# Side-chain changes in a minibinder for a DUF423-domain protein

The starting design is a 93-residue minibinder that lays two helices against a largely helical site on a DUF423-domain-containing protein from Trypanosomatidae.

Target sequence: MSANIRTALSGTNVPMMAAGLSGGLGVVLGALGSHAFLELMDTNQFKAYNIANQYHLVHSVAMLVVAAIAPRVAEPAATHFRRAYALFACGTLILASSRYIYSTVHKPHFLSKLPIMGGAMLAAGWVCVALGGSVTKH

Starting design: HDDMKEIKKALRTALTFLTIHAIDKVLTIGYITKKRKETKAKRDKYKADGKDEKKYEKAKAAYKMLIDAINIDKEMLALTLQQIAVVIAGLLQ

Co-folded model of the target and the binder:
């Protein structure tokens, strides 16, 4: 009992907590974009901000789900899901922060090159999910 | 491969985030709609007055921006509702 709980808590609680914090932040930033930041943006910035916020929330949900799956499956699937989590977390951080910052503080928002790297990391995360699913036997 | 109790717990948490976000979008659409009506009235008043072309043009641009913001928020709400439906479908498995 204690060894399995210790392993699960050491591996699962931190990833789950980070995903929850990311989801919560996404909700808060969505509300700020519509209330506090509306007058700071033109139409293109507002659209870009809201799309970034949508990606942030979707991939926070993805982080929650893979954090729940990884400790419940055997290797090698578990490693693929842990890799997916890391890619979603890093990709969300890079994509969302670059879009939020450049959409609200710096102009023009078209100068940001970091969303391409973040997007690639998110895409790689989904490939890892597919790999985990393909080797999850039983 | 077994009962996905922990995964369903994560889906319930996701549903909570998505529901709060959807409610916020509904309330925000209402807020921006009210602000759009106020800005239209300002635009129409400045046009009728005819004394300050800069104020008229500023109100006209603000009105147009608020129309676009409402449409963007409606699109985001629709996407959020789709995500909610998928999460609910997963919970009913």
């Amino acid at each position: 009992m204690s060894a399995n709980i210790r392993t699960a808590l050491s591996g699962t609680n931190v990833p789950m907590m980070a995903a929850g914090l990311s989801g919560g932040l996404g909700v808060v930033l969505g509300a700020l974009g519509s209330h506090a930041f509306l007058e700071l943006m033109d139409t293109n910035q507002f659209k870009a901000y809201n799309i970034a916020n949508q990606y942030h929330l979707v991939h926070s949900v993805a982080m929650l789900v893979v954090a729940a799956i990884a400790p419940r499956v055997a290797e090698p699937a578990a490693t693929h899901f842990r890799r997916a989590y890391a890619l979603f977390a890093c990709g969300t951080l890079i994509l969302a922060s670059s879009r939020y910052i450049y959409s609200t503080v710096h102009k023009p928002h078209f100068l940001s090159k970091l969303p391409i790297m973040g997007g690639a990391m998110l895409a790689a995360g989904w490939v890892c999910v597919a790999l985990g699913g393909s080797v999850t036997k039983h | 491969h077994d009962d996905m109790k922990e995964i369903k717990k994560a889906l319930r948490t996701a549903l909570t985030f998505l529901t709060i976000h959807a409610i916020d979008k509904v309330l925000t659409i209402g807020y921006i709609t009210k602000k759009r009506k106020e800005t239209k009235a300002k635009r129409d008043k400045y046009k009728a007055d005819g004394k300050d072309e800069k104020k008229y043009e500023k109100a006209k641009a603000a009105y147009k921006m608020l129309i676009d913001a409402i449409n963007i928020d409606k699109e985001m709400l629709a996407l959020t509702l789709q995500q909610i439906a998928v999460v609910i479908a997963g919970l009913l498995q």

The binder's first helix runs from the target's hydrophobic Ile69, Leu64 and Val61, past Gly20 and Gly23, to a more polar region around Ser34, His35 and Glu39. Its second helix covers target Thr43, Phe46, Asn50 and Gln54.

All structures and binding changes here are computed from predicted interfaces, not measured. Each variant is made from and compared with the template, the best design so far, initially the starting design. All changes are in the binder.

## Ala69 to Val and Thr80 to Glu

This variant underperforms the template in silico. In the template, binder Ala69 rests against target Phe46, and binder Thr80 hydrogen-bonds to target Gln54. The variant cannot be placed reliably, so crowding by either larger side chain is only a possible explanation.

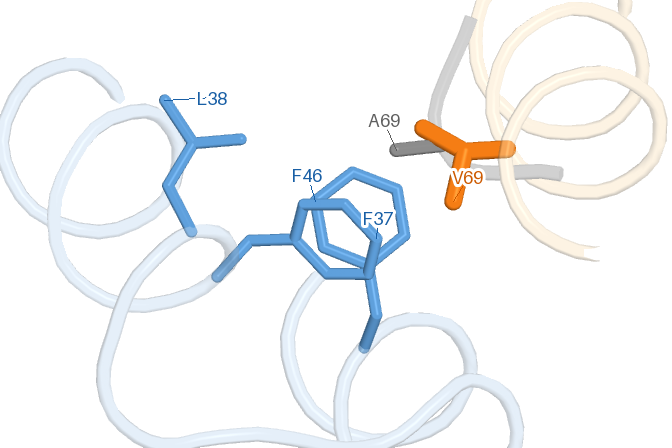
Ala69 to Val beside target Phe37, Leu38 and Phe46, with the old side chain gray, the new one orange and target residues blue. In every panel, a dashed line is a polar contact in that particular model; a bond that most other predictions lack is treated as absent in the text.

## Met65 to Ala and Asp68 to His

Predicted affinity is essentially unchanged, and the template stays. Methionine lies against target Asp42, Thr43 and Phe46, whereas alanine only grazes Thr43. Histidine keeps aspartate's contact with Thr43 without the hydrogen bond. The lost interactions appear dispensable, unless the two changes offset each other.

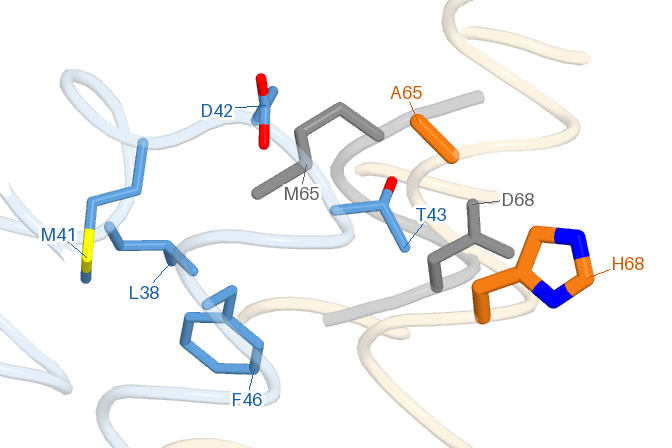
Met65 to Ala and Asp68 to His near target Asp42, Thr43 and Phe46.

## Met4 to Gln

The variant is about level with the template by the score and is not kept. Methionine only brushes target Arg72, and glutamine makes no lasting contact, suggesting a peripheral position. Binder Glu6 gains a salt bridge to target Arg72 and binder Leu18 meets target Leu57, without evident benefit.

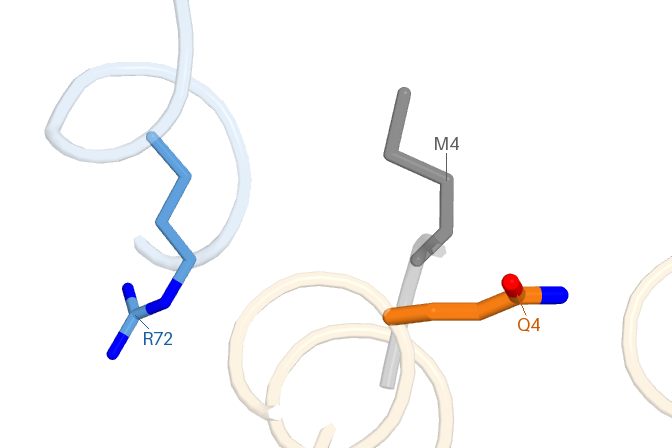
Met4 to Gln beside target Arg72.

## Leu11 to Lys and Phe17 to Gln

Predicted affinity falls sharply, and no dependable binding geometry emerges. Binder Leu11 originally skims target Val65, while binder Phe17 covers target Gly20 and Gly23. Charged or polar groups probably suit these nonpolar surroundings poorly, although neither change is tested alone.

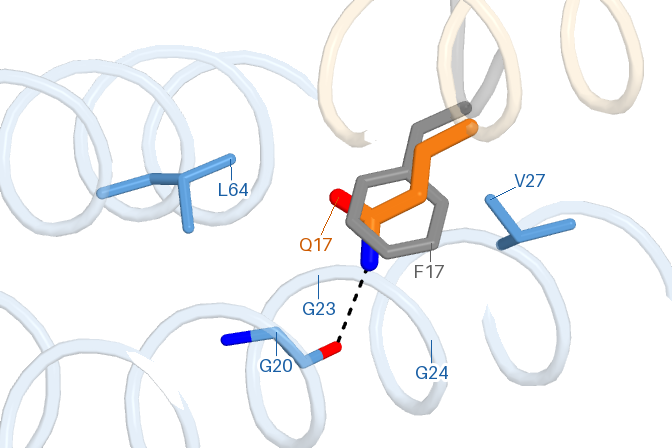
Phe17 to Gln with target Gly20, Gly23 and Val27.

## His1 to Tyr and Ala10 to Trp

This pair is expected to reduce affinity greatly. Binder His1 sits in a loop with no persistent target contact, whereas binder Ala10 lies against target Leu64. The variant's placement is uncertain, but a bulky indole in the space of a methyl group is the likelier cause.

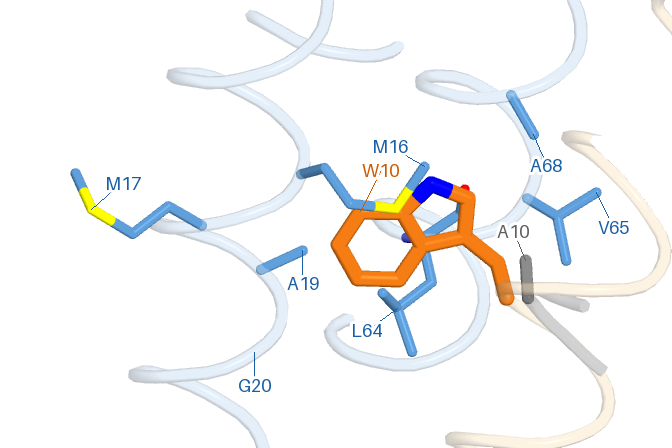
Ala10 to Trp, overlaid on the template's pose, near target Met16, Leu64 and Ala68.

## Ala62 to Leu

The variant outperforms the template in silico and replaces it. Alanine, on the second helix, has no stable target contact, while leucine reaches target Glu39, plausibly meeting the nonpolar stem of that side chain. Binder Lys35 also settles against Glu39, binder Thr28 gains packing with target His35, and binder Glu6 forms a salt bridge to target Arg72. Binder Met65 and Leu79 lose contact with target Thr43 and Gln54, respectively.

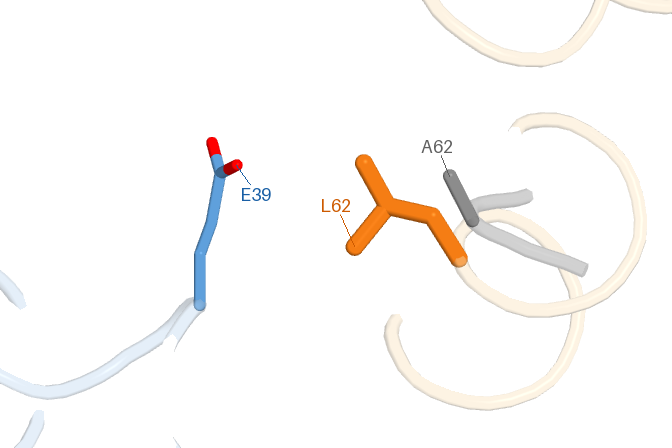
Ala62 to Leu beside target Glu39.

## Ala10 to Ile and Phe17 to Val

By the score, this variant is far inferior. In the template, binder Ala10 meets target Leu64, and binder Phe17 spans target Gly23, Val27, Leu57 and Val61. Isoleucine may crowd the first site, or valine may underfill the second, but there is no trustworthy arrangement to inspect.

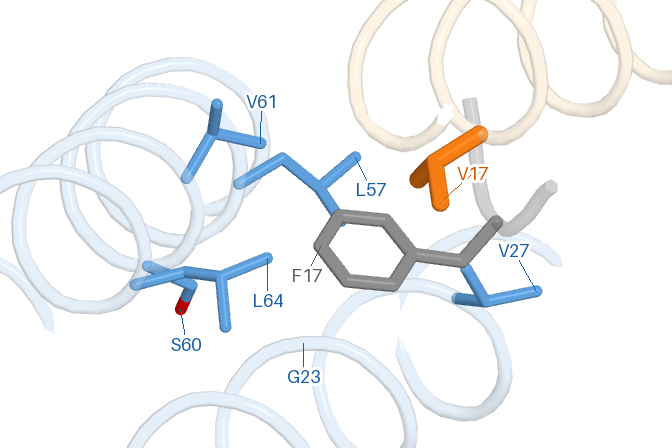
Phe17 to Val among target Gly23, Val27, Leu57 and Val61.

## Lys25 to Thr

A steep fall in predicted affinity follows. Lysine hydrogen-bonds to both Ser34 and Asn50 of the target, and with threonine the binder has no well-defined placement. Threonine can also form hydrogen bonds, but is probably too short to bridge these partners.

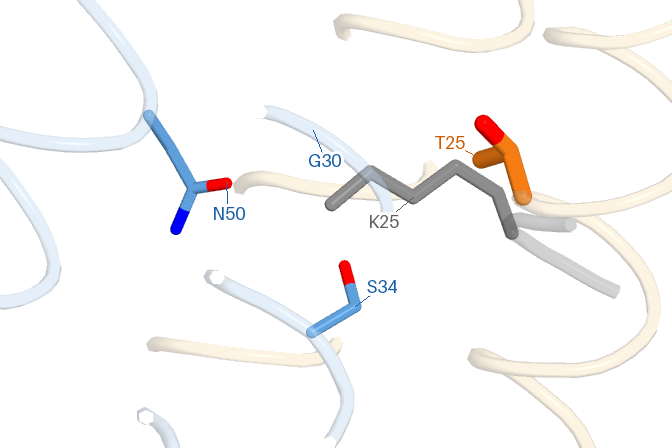
Lys25 to Thr with target Gly30, Ser34 and Asn50.

## Phe17 to Ile

This change is expected to enhance affinity and is carried forward. Phenylalanine touches target Gly23, Val27, Leu57 and Val61, whereas isoleucine retains only Gly23, and binder Ile20 also eases away from target Val27. The contacts do not explain the gain. A more compact hydrophobic group may simply sit better against the flat, glycine-rich face of the target helix.

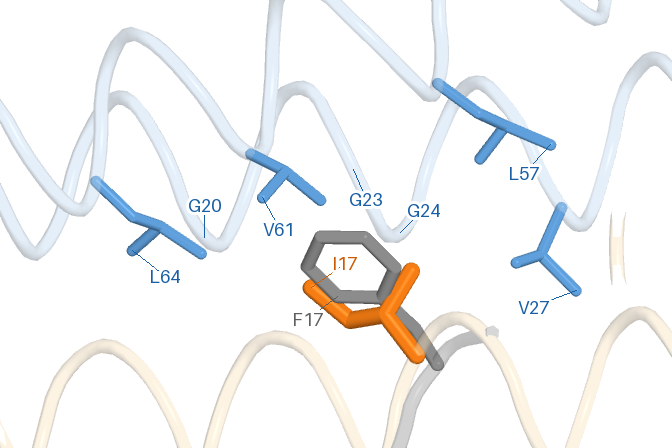
Phe17 to Ile among target Gly23, Val27, Leu57 and Val61.

## Ile7 to Tyr

In silico, the variant underperforms by a wide margin. Isoleucine makes an aliphatic contact with target Ile69, while the tyrosine variant cannot be positioned with confidence. A long, rigid ring with a polar tip may fit this end of the interface poorly.

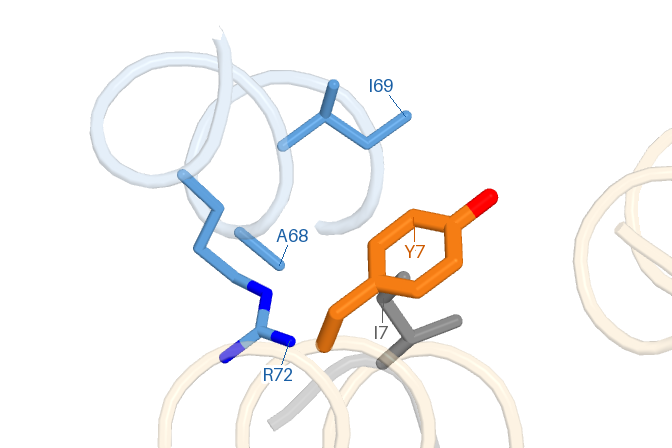
Ile7 to Tyr near target Ala68, Ile69 and Arg72.

## Ile20 to Leu and Thr28 to Ser

Predicted affinity rises, and both changes enter the template. Leucine, like the isoleucine before it, only brushes target Val27. Threonine's packing against target Ser34 and His35 gives way to a serine hydrogen bond with Ser34. Binder His21 gains a hydrogen bond to target Gln54, while binder Asp73 loses one to Ser34. The benefit cannot be assigned to either change alone.

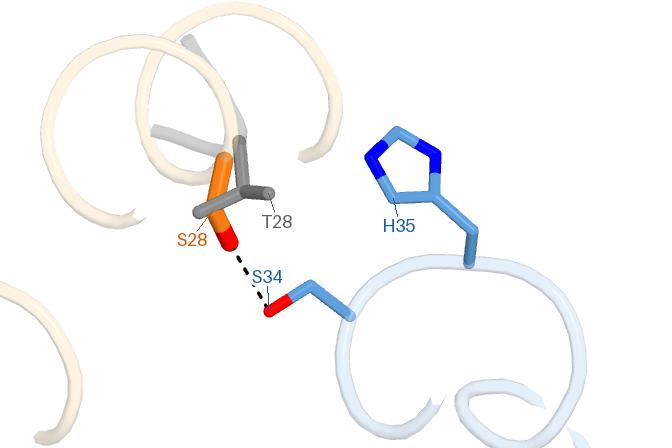
Thr28 to Ser beside target Ser34 and His35.

## Ala14 to Met

The variant is markedly inferior by the score. Alanine sits directly against target Val61, and methionine leaves the binding geometry unresolved. The helices probably approach too closely here to admit a long side chain, even a hydrophobic one.

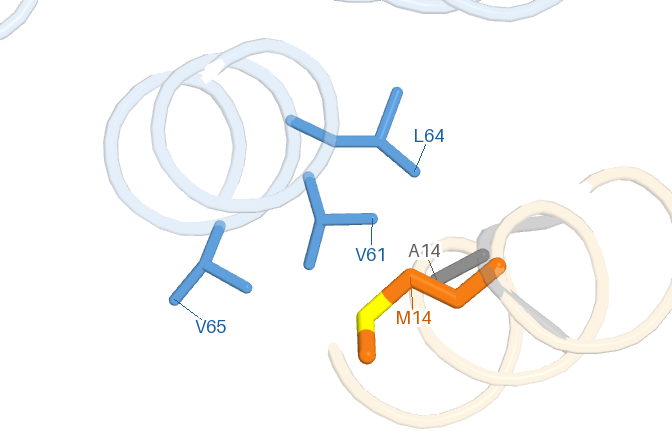
Ala14 to Met with target Val61, Leu64 and Val65.

## Thr13 to Ser and Ile32 to Thr

Together these changes are expected to reduce affinity substantially. Serine lacks threonine's methyl group and keeps only a marginal contact with target Leu64. Threonine at binder position 32 still meets target Leu38, but offers less nonpolar surface than isoleucine.

Binder Lys35 loses its packing with target Glu39, and binder Met76 loses a backbone hydrogen bond to target Gln54. New contacts from binder Lys25 to target Ser34 and binder Tyr31 to target Leu38 do not compensate. Thinner coverage of the two target leucines is a plausible cause.

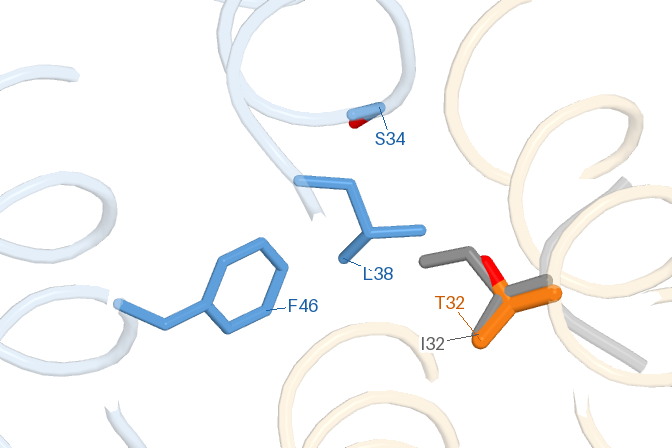
Ile32 to Thr near target Ser34, Leu38 and Phe46.

## Ala10 to Leu and Asp24 to Asn

Predicted affinity falls far below that of the template, where binder Ala10 adjoins target Leu64 and binder Asp24 adjoins target Ala31. No reliable complex is obtained. The result fits the earlier enlargements at position 10, although removing aspartate's charge may also contribute.

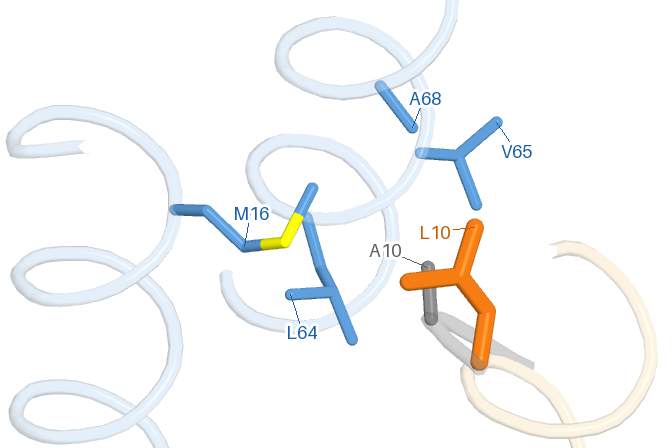
Ala10 to Leu with target Met16, Leu64, Val65 and Ala68.

## Ser28 to Ala and Asp68 to Ser

The variant is superior by the score and becomes the template. Alanine gives up the hydrogen bond to target Ser34 and only lightly touches Ser34 and His35. Serine stays against target Thr43 without aspartate's hydrogen bond.

Binder Lys25 and Asp73 now both hydrogen-bond to target Ser34, and binder Tyr31 reaches target Leu38. Binder Asp3 loses contact with target Arg72, and binder Met76 its backbone hydrogen bond to target Gln54. Alanine may leave Ser34 free for other partners, but its effect is not isolated.

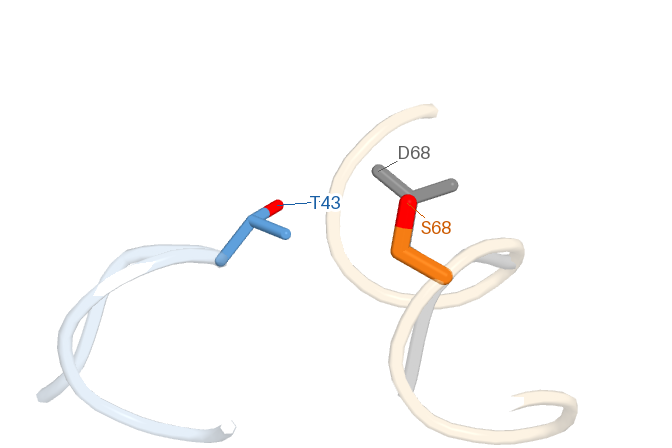
Asp68 to Ser beside target Thr43.

## Ala10 to Phe and Leu18 to Val

This combination strongly underperforms in silico and has no credible docked arrangement. In the template, binder Ala10 and Leu18 contact target Leu64 and Val61, respectively. Bulk at position 10 is again a likely cause, though the shorter valine could also lose contact.

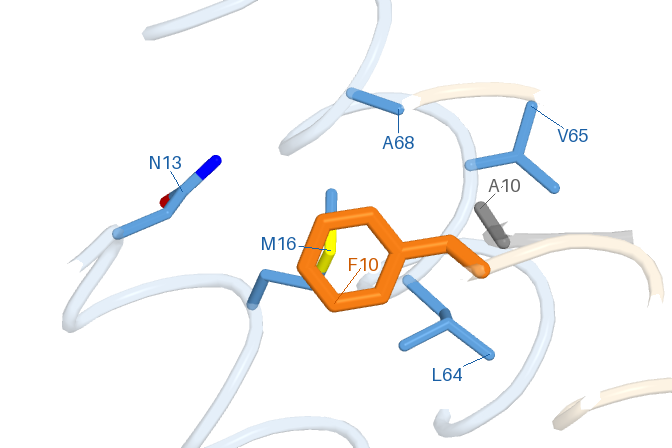
Ala10 to Phe, overlaid on the template's pose, near target Met16, Leu64 and Ala68.

## Lys25 to Asn and Ile72 to Arg

A large reduction in affinity is expected. Binder Lys25 links target Ser34 and Asn50, while binder Ile72 nestles against target Phe46, Lys47 and Asn50. The new contacts cannot be established. Asparagine may lack the necessary reach, as proposed for threonine, and arginine would bring positive charge near target Lys47.

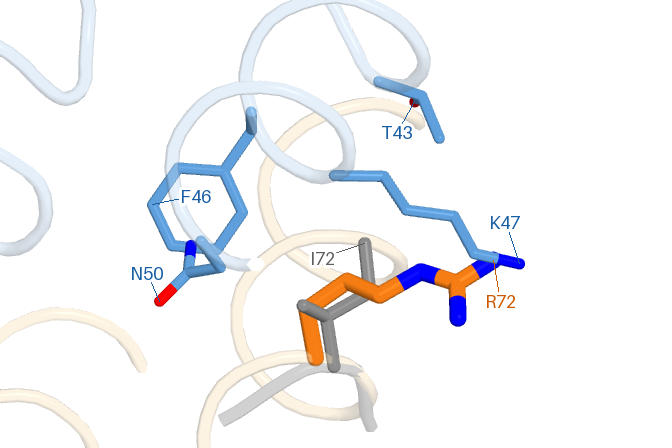
Ile72 to Arg, overlaid on the template's pose, with target Phe46, Lys47 and Asn50.

## Ala28 to His

By the score, histidine is far inferior. Where alanine makes only glancing contact, the ring presses against target Ser34 and Phe46 and hydrogen-bonds to the Ser34 backbone. Binder Asp24 also bonds to Ser34, and binder Asp3 regains target Arg72.

However, binder Tyr31 leaves target His35, and target Glu39 loses both its salt bridge with binder Lys35 and its contact with binder Leu62. The ring seems to act as a wedge, gaining local contacts at its neighbors' expense.

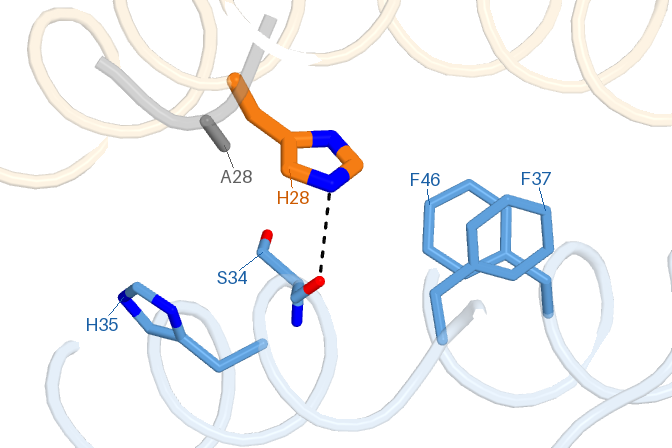
Ala28 to His among target Ser34, His35, Phe37 and Phe46.

## Ala14 to Leu

Predicted affinity falls steeply. Alanine fits against target Val61, whereas the leucine variant has no secure placement. Together with the methionine result, this suggests that size matters more here than added hydrophobicity.

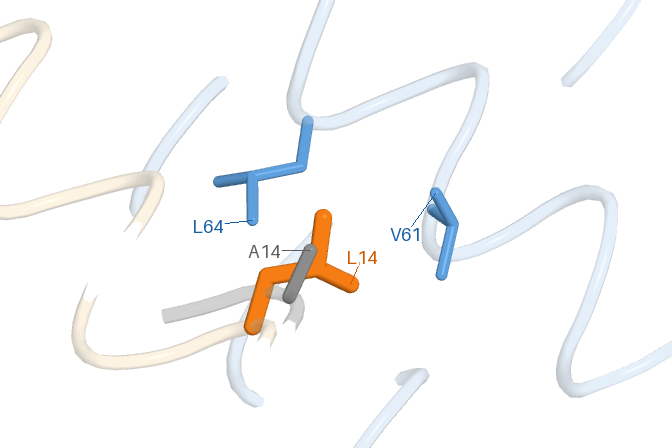
Ala14 to Leu beside target Val61 and Leu64.

## The final design and what the predictions favor

The best design carries Phe17 to Ile, Ile20 to Leu, Thr28 to Ala (by way of serine), Ala62 to Leu and Asp68 to Ser. It far outperforms the starting design in silico, and its interface is predicted with confidence.

Final design: HDDMKEIKKALRTALTILTLHAIDKVLAIGYITKKRKETKAKRDKYKADGKDEKKYEKAKALYKMLISAINIDKEMLALTLQQIAVVIAGLLQ

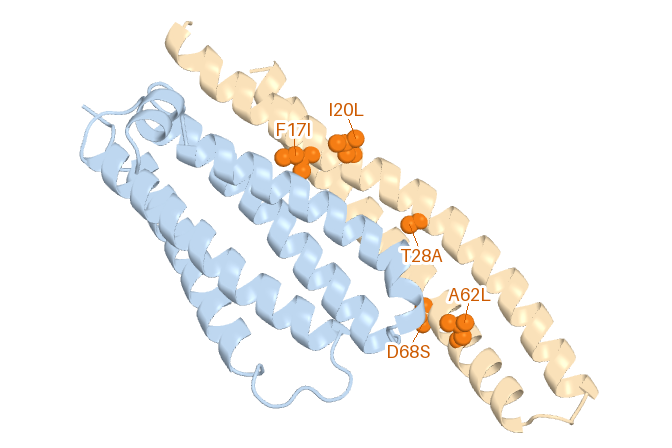
The final complex, with the target pale blue, the binder pale orange and side chains that differ from the start as orange spheres.

Along the binder's first helix, the predictions favor alanine at positions 10 and 14, facing target Leu64 and Val61. The evidence is direct for position 14, while position 10 is only ever enlarged alongside another change. Isoleucine is preferred to the aromatic residues tried at position 7, against target Ile69, and position 17, against target Gly23. Paired changes suggest keeping binder Thr13 and Ile32 over target Leu64 and Leu38.

In the polar region, the predictions favor a long hydrogen-bond donor, binder Lys25, reaching target Ser34 and Asn50, with a small residue at binder position 28. Target Glu39 is served by a salt bridge from binder Lys35 and by the added reach of binder Leu62. On the second helix, paired changes support retaining Ala69 and Ile72 against target Phe46 and Thr80 at target Gln54, while binder positions 65 and 68 appear tolerant.

The changes to avoid, on these predictions, are added bulk at binder positions 10, 14 and 28, shortening of Lys25, and polar or charged groups facing the target's hydrophobic stretch.